# A nanobody against Vairimorpha necatrix homeobox domain-containing protein 10

Our target was homeobox domain-containing protein 10 from Vairimorpha necatrix.

Target sequence: MGMKYSKNEDEKYVEALFGLLRMRRDKKVYPKKLYFTRMQLFVLKKIFRLSVYPSKDLKNDIASILNLSTCSIDDWFVNERKLSLRPSTTNKLYAVVTPRKLLQIYNDALYIYLQ

Starting nanobody, numbered sequentially: QVQLVESGGGLVQPGGSLRLSCVASGFISRNSFMNWFRQAPGKEREFVAGVALLGGTTYYADSVKGRFTVSRDDAKNTVYLQMNSLKPEDTGVYYCKRRSIFSGDSLWGQGTQVTVSS

The predicted pose of the binder on its target:
């Protein structure tokens, strides 16, 4: 049924994809005041539900795929934590959001906002 | 440089099946969201099915779930739409669309006619 990539699709390919996205982001000039698009906010909020304190590597991956500065990502998570009075302590406090999971979240956002 | 070519359309009776193909010339990338849209005469183009980047997650309009299957073969630069249990309301021009994750640009094919009629 449909095109099948193995669930174990080459993880090196996913790593290479994020490498390319990082290169794209590194060429971007960022405005001083940044507003997030609806699609970017969807991704950020989905990740926040999984990891309230994302690792440095995860934040770099988020910045790369959303084409934003890491400072913008840092600031967003700081602010979102302040707005949330009840970060879930019953979830994995540092749940690992893999690049593959992040890509899946981004694919869902593309489906919702760019069809 | 636009090089998406749809084929496989035709006239088919209700309950029949068709398999559409979208071949990308000069295009090799798992980094694109590949979609099928359709447009009936006098109506707006509507989403039918899509296959996501890497991992092959598929999305379907409610009107086609369970009847249509989208797939991709990256080695052949081809996206397929298997259409089963066709209904007259499936009649229209079917378009392939590619959206690049890097540029955000959308690329459309020229379309293939599907007619479901007695």
């Amino acid at each position: 049924m449909g095109m099948k990539y193995s669930k174990n699709e080459d993880e090196k390919y996913v790593e290479a994809l994020f490498g390319l996205l990082r290169m794209r982001r590194d060429k971007k000039v960022y405005p001083k005041k940044l507003y997030f698009t609806r699609m970017q906010l969807f991704v950020l909020k989905k990740i926040f539900r999984l990891s309230v304190y994302p690792s440095k590597d995860l934040k770099n991956d988020i910045a790369s795929i959303l084409n934003l500065s890491t400072c913008s990502i840092d600031d967003w998570f700081v602010n979102e934590r302040k707005l949330s009075l009840r970060p879930s302590t019953t979830n994995k406090l540092y749940a690992v959001v893999t690049p593959r999971k992040l890509l899946q979240i981004y694919n869902d956002a593309l489906y919702i906002y760019l069809q | 440089q636009v090089q998406l070519v749809e084929s496989g359309g035709g006239l088919v009776q209700p309950g029949g099946s068709l398999r559409l193909s979208c071949v990308a010339s000069g295009f090799i990338s798992r980094n694109s969201f590949m979609n099928w849209f359709r447009q009936a005469p006098g109506k707006e183009r509507e989403f039918v099915a899509g296959v996501a980047l890497l991992g092959g997650t598929t999305y379907y309009a409610d009107s086609v779930k369970g009847r249509f299957t989208v797939s991709r073969d990256d080695a052949k630069n081809t996206v397929y739409l298997q259409m089963n249990s066709l209904k007259p309301e499936d009649t229209g021009v079917y378009y392939c669309k590619r959206r690049s994750i890097f540029s955000g640009d959308s690329l459309w094919g020229q379309g293939t006619q599907v007619t479901v009629s007695s």

The structures were modeled, so every binding effect here is a prediction, not a measurement.

## Round 1

We began with F to Y at binder position 33, in CDR1, and G to L at 55, in CDR2. F33 lay against target L110 and Y111, while G55 grazed R100.

For this pair, we expected stronger binding, and it became the current lead. The pose shifted, Y33 hydrogen-bonded to the target's N107 backbone, and L55 settled against R100, L103 and Q104. Either the added hydroxyl or the greasy leucine could have helped.

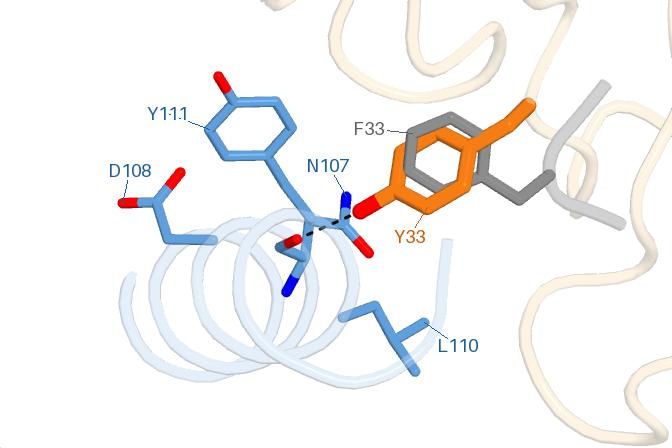
F to Y at position 33 near N107, L110 and Y111, with the old side chain gray, the new orange and target residues blue. Here and below, any dashes link polar atoms that lie close in one sampled model; a bond that most other predictions lack is treated as absent in the text.

## Round 2

Next came L to D at position 55, which rested on target R100, L103 and Q104.

Relative to the current lead, this probably bound far worse, and we dropped it. No reliable pose emerged. Despite the nearby arginine, a charge presumably suited L103 poorly.

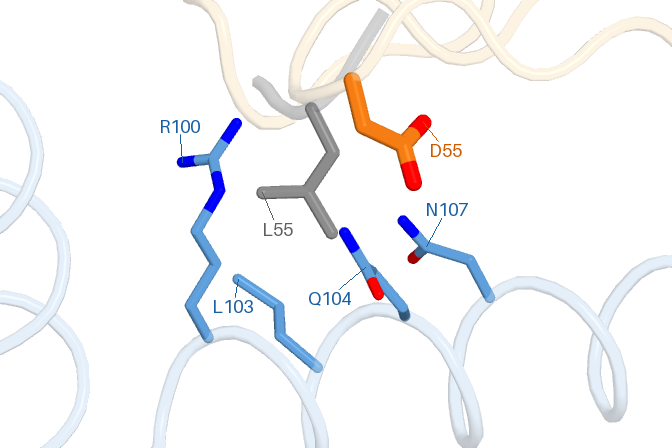
L to D at position 55, beside target R100, L103 and Q104.

## Round 3

At that same patch, we tried L to W at position 55.

The model suggested far lower affinity and could not place the binder confidently, so leucine stayed. Tryptophan may simply have been too bulky.

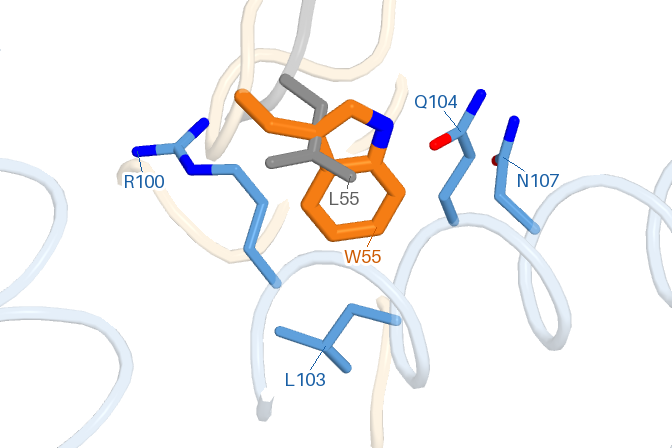
L to W at position 55, beside target R100, L103 and Q104.

## Round 4

Then came Y to F at position 59, in CDR2. The tyrosine hydrogen-bonded to target Q104 and D108 and leaned on Y111.

Introducing phenylalanine lowered predicted affinity, so we kept tyrosine. The ring still met N107, D108 and Y111, but those hydrogen bonds vanished, as did binder T57's bond to Q104. The hydroxyl evidently mattered.

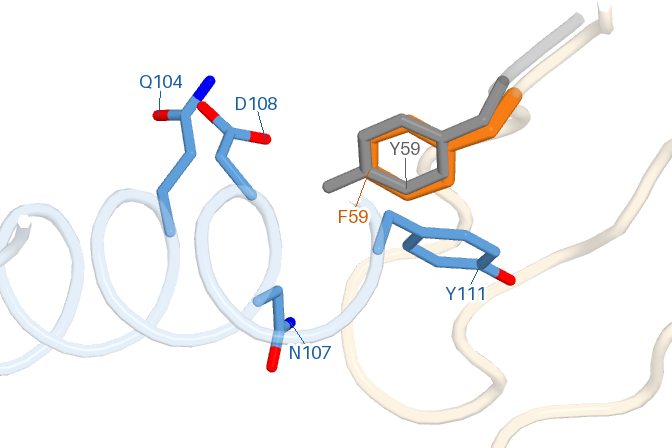
Y to F at position 59, with target Q104, D108 and Y111.

## Round 5

In CDR3, we paired R to I at position 99 with I to R at 101. R99 hydrogen-bonded to the target's L114 backbone, and I101 touched Y106 and L110.

Computationally, this binder compared very unfavorably with the current lead and was discarded. It had no dependable pose. Putting a charge against hydrophobic residues was one plausible cause.

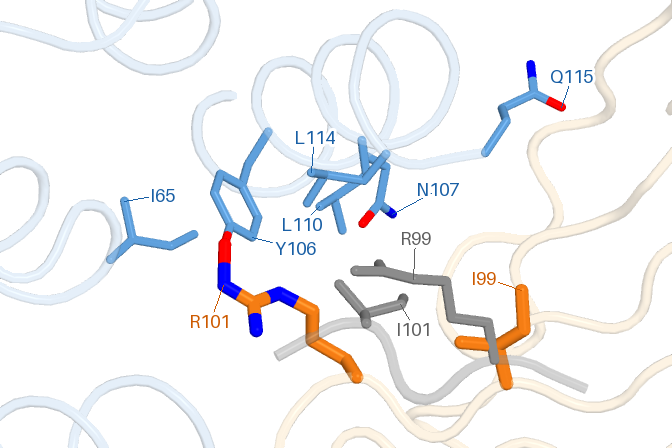
R to I at position 99 and I to R at 101, near target Y106, L110 and L114.

## Round 6

We combined Y to W at position 33 with R to I at 99. Y33 had engaged target N107 and L110, and R99 had engaged L114.

Here we expected binding on par with the current lead, which stayed. W33 lay on L110 and Y111, while I99 made no lasting contact. Unless tryptophan compensated, R99 was dispensable, pointing suspicion at position 101 in the previous round.

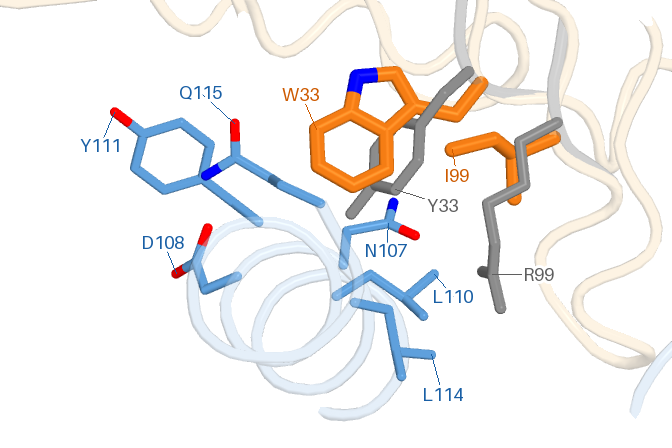
Y to W at position 33 and R to I at 99, near target N107, L110, Y111 and L114.

## Round 7

Next were N to K at position 31, in CDR1, and Y to K at 59. N31 hydrogen-bonded to target Y13, and Y59 to Q104 and D108.

This variant probably bound far worse, and we set it aside. Its pose was uncertain. Losing tyrosine's ring and hydroxyl could explain that, though neither lysine was tested alone.

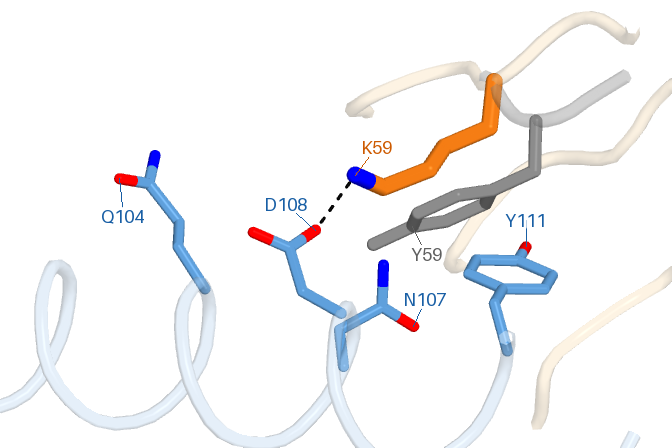
Y to K at position 59, with target Q104, D108 and Y111.

## Round 8

We tried R to M at position 30, in CDR1, with A to N at 52, in CDR2. R30 lay along target Y5 and Y13, while A52 just brushed N107.

The model suggested much lower affinity, so neither was kept. With no trustworthy pose, we could not tell lost arginine contacts from crowding by asparagine.

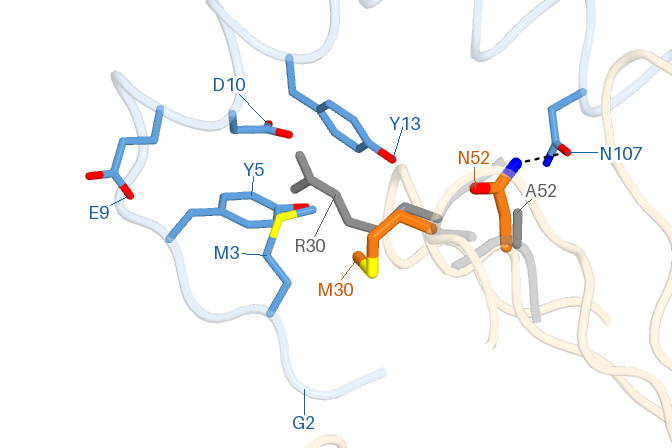
R to M at position 30 and A to N at 52, near target Y5, Y13 and N107.

## Round 9

Within CDR2 came L to W at position 54 and Y to H at 59. L54 touched target Y13 and L103, and Y59 bridged Q104 and D108.

Introducing these sharply lowered predicted affinity, and we moved on without them. No convincing pose appeared. Tryptophan may have overfilled leucine's space, or histidine may have fallen short of tyrosine's partners.

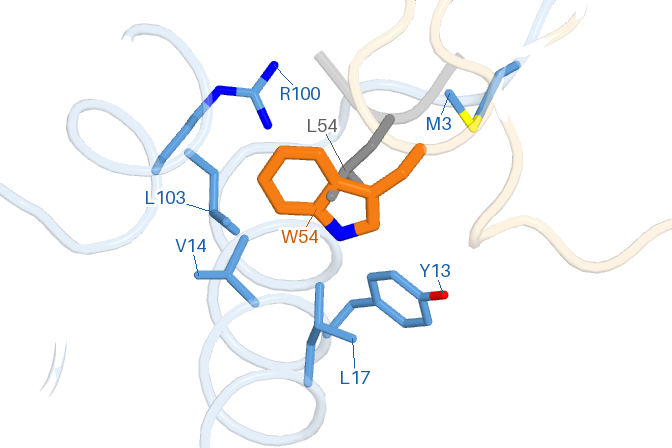
L to W at position 54, among target Y13, V14 and L103.

## Round 10

Now take N to R at position 31, where asparagine touched and hydrogen-bonded to target Y13.

Computationally, this binder compared favorably and became the current lead. R31 rested on target L17. Elsewhere, binder Y33 and N35 gained hydrogen bonds to N107 and Y111, while binder Y60 and D74 lost contacts. The benefit may therefore have come from resettling the interface.

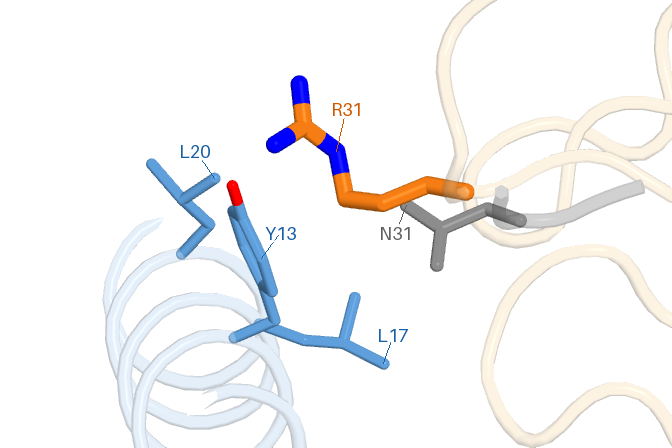
N to R at position 31, near target Y13, L17 and L20.

## Round 11

We paired Y to T at position 33 with Y to I at 59. Both tyrosines touched target N107 and Y111, and hydrogen-bonded to N107 and to Q104 and D108, respectively.

We expected far weaker binding and kept the tyrosines. The model found no firm pose, perhaps because short, branched side chains could not cover that helix.

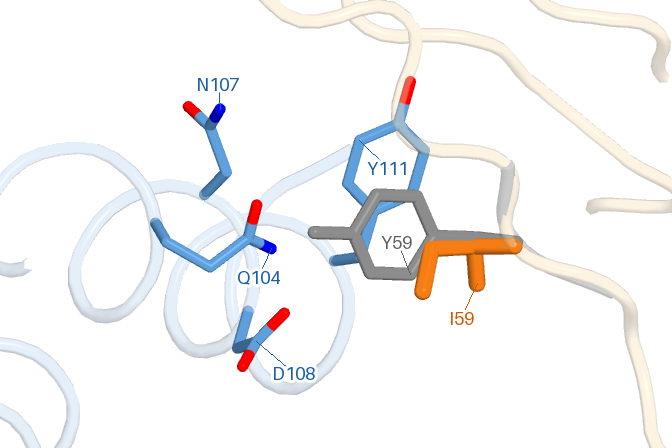
Y to I at position 59, laid onto the earlier design's pose, with target Q104, N107, D108 and Y111.

## Round 12

Next came R to L at position 31 and I to W at 101. Both old residues touched target L17.

Relative to the current lead, this probably bound far worse, and it was rejected. Yet L31 still met L17, and W101 spread across L17, L21, I65, L103, Y106 and L110. The contacts did not explain the loss.

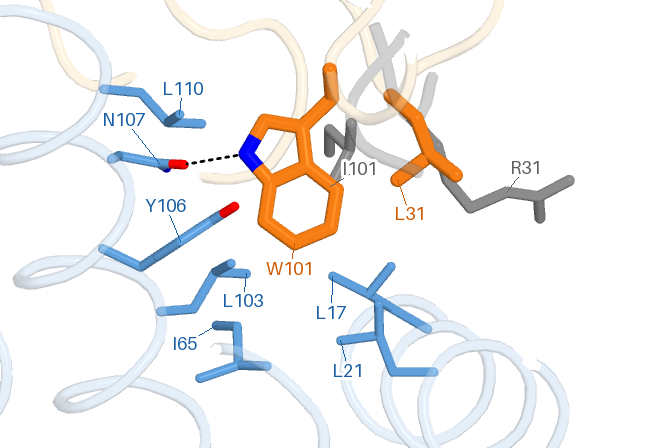
R to L at position 31 and I to W at 101, near target L17, L21, I65 and Y106.

## Round 13

We tried L to N at position 54 with L to W at 55. L54 covered target Y13, V14 and L103, and L55 covered R100, L103 and Q104.

The model suggested far lower affinity, so both leucines stayed. The pose was unresolved. W55 had already fared badly alone, so we learned little about asparagine.

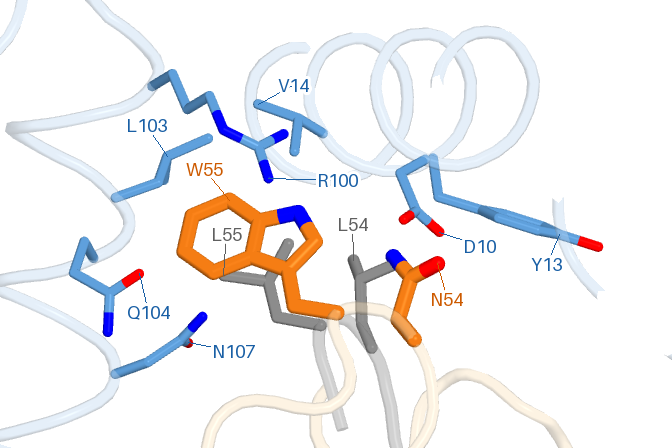
L to N at position 54 and L to W at 55, near target Y13, V14, R100 and L103.

## Round 14

Then came L to S at position 54 and Y to F at 59, positions facing target Y13, V14 and L103, and Q104, D108 and Y111, respectively.

Introducing them greatly lowered predicted affinity and left no credible pose, so we discarded both. F59 alone had cost less in an earlier lead, suggesting that serine's lost hydrophobic contact added to the damage.

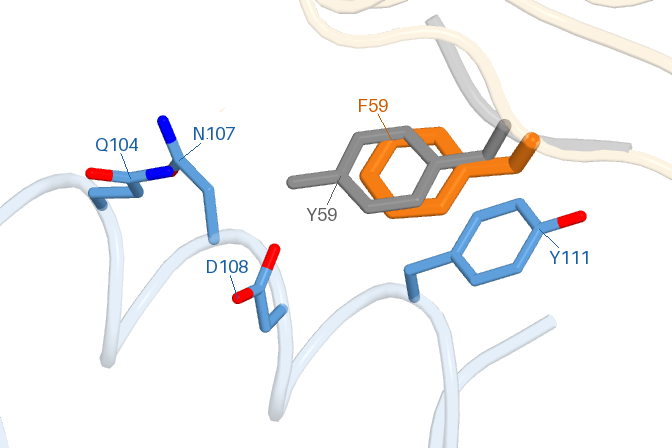
Y to F at position 59, with target Q104, N107, D108 and Y111.

## Round 15

We combined R to G at position 31 with G to P at binder position 104, in CDR3. R31 rested on target L17, while G104 had no persistent contact.

Computationally, this binder compared favorably and became the current lead. G31 only skimmed L17 and P104 made no steady contact, but binder I101 gained L21, I65 and a backbone hydrogen bond to R24. Proline may have stiffened the loop, or glycine may have made room.

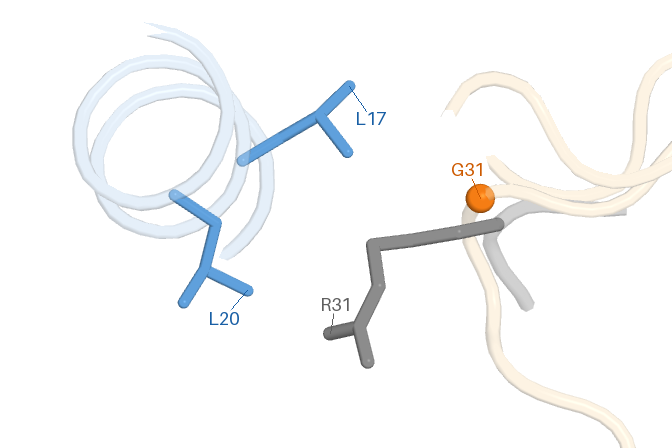
R to G at position 31, near target L17 and L20.

## Round 16

Next were Y to W at position 33 and Y to Q at 59. Y33 hydrogen-bonded to target N107, and Y59 to Q104 and D108.

We expected weaker binding and kept the current lead. W33 retained a bond to N107 and reached Y106, but Q59 touched only Y111. Position 59 looked the likelier cause.

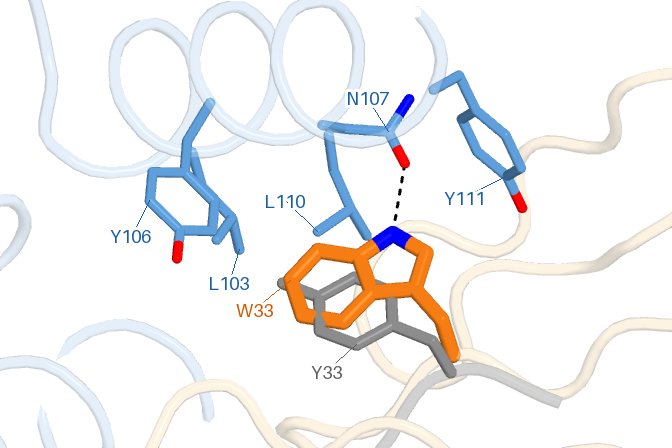
Y to W at position 33, with target Y106, N107, L110 and Y111.

## Round 17

We tried N to D at position 35, in CDR1, with L to Y at 53, in CDR2. N35 hydrogen-bonded to target Y111, while L53 had no regular partner.

This variant probably bound about the same, and the current lead stayed. D35 preserved the bond, presumably accepting it from Y111's hydroxyl, and Y53 remained unengaged.

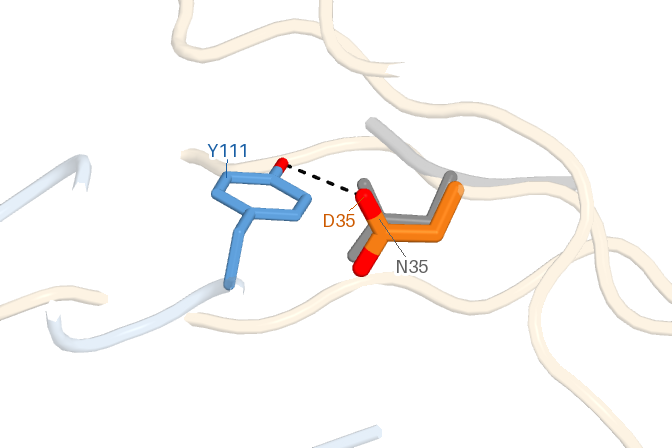
N to D at position 35, beside target Y111.

## Round 18

We paired Y to D at position 33 with Y to A at 59, where the rings lay against target N107 and Y111.

The model suggested far lower affinity, so neither was adopted. D33 scarcely reached L110 and Y111, and A59 touched only Y111. Losing both rings and their hydrogen bonds was the likely reason.

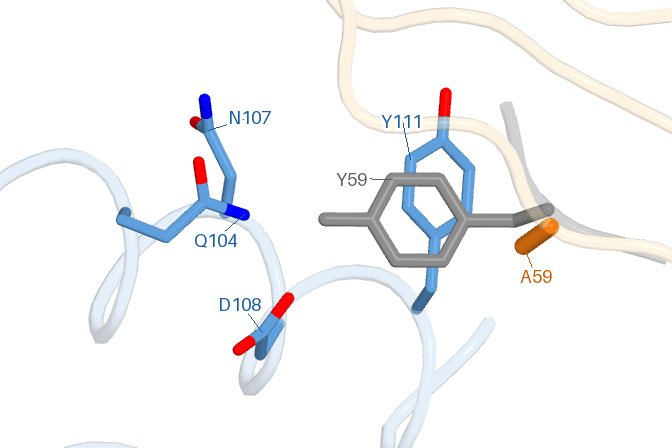
Y to A at position 59, with target Q104, N107, D108 and Y111.

## The best design and what this target favored

The best design came from round 15, carrying G31, Y33, L55 and P104. It had a confidently modeled interface and was predicted to bind far better than the start.

Final sequence: QVQLVESGGGLVQPGGSLRLSCVASGFISRGSYMNWFRQAPGKEREFVAGVALLLGTTYYADSVKGRFTVSRDDAKNTVYLQMNSLKPEDTGVYYCKRRSIFSPDSLWGQGTQVTVSS

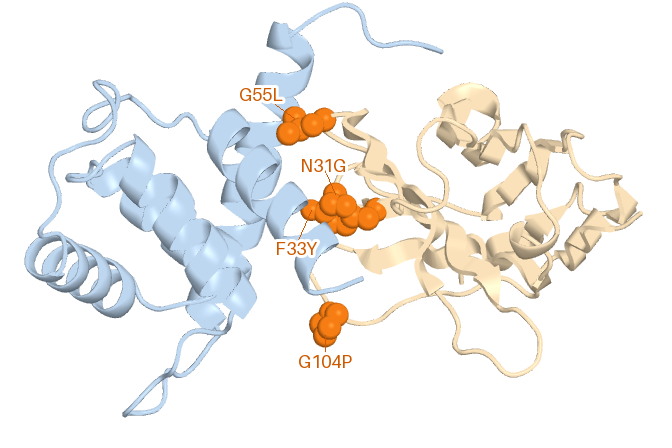
The whole final complex, with the target pale blue, the binder pale orange and side chains that differ from the start as orange spheres.

So what did the predictions favor? Along the target helix from Q104 to Y111, they favored rings that could also hydrogen-bond: tyrosine at binder position 59 and tyrosine, or possibly tryptophan, at 33. Asparagine or aspartate at 35 could bond to Y111.

Hydrophobic binder residues carried much of the rest: L54 against target Y13, V14 and L103, L55 against R100, L103 and Q104, and I101 and F102 around L17 and L21. Binder position 31 did not need a large side chain, at least alongside P104.

The predictions argued against aspartate or tryptophan at 55 and against removing Y59's hydroxyl. From paired mutations, and so less certainly, they also discouraged small side chains at 33, polar or oversized ones at 54, and arginine or tryptophan at 101.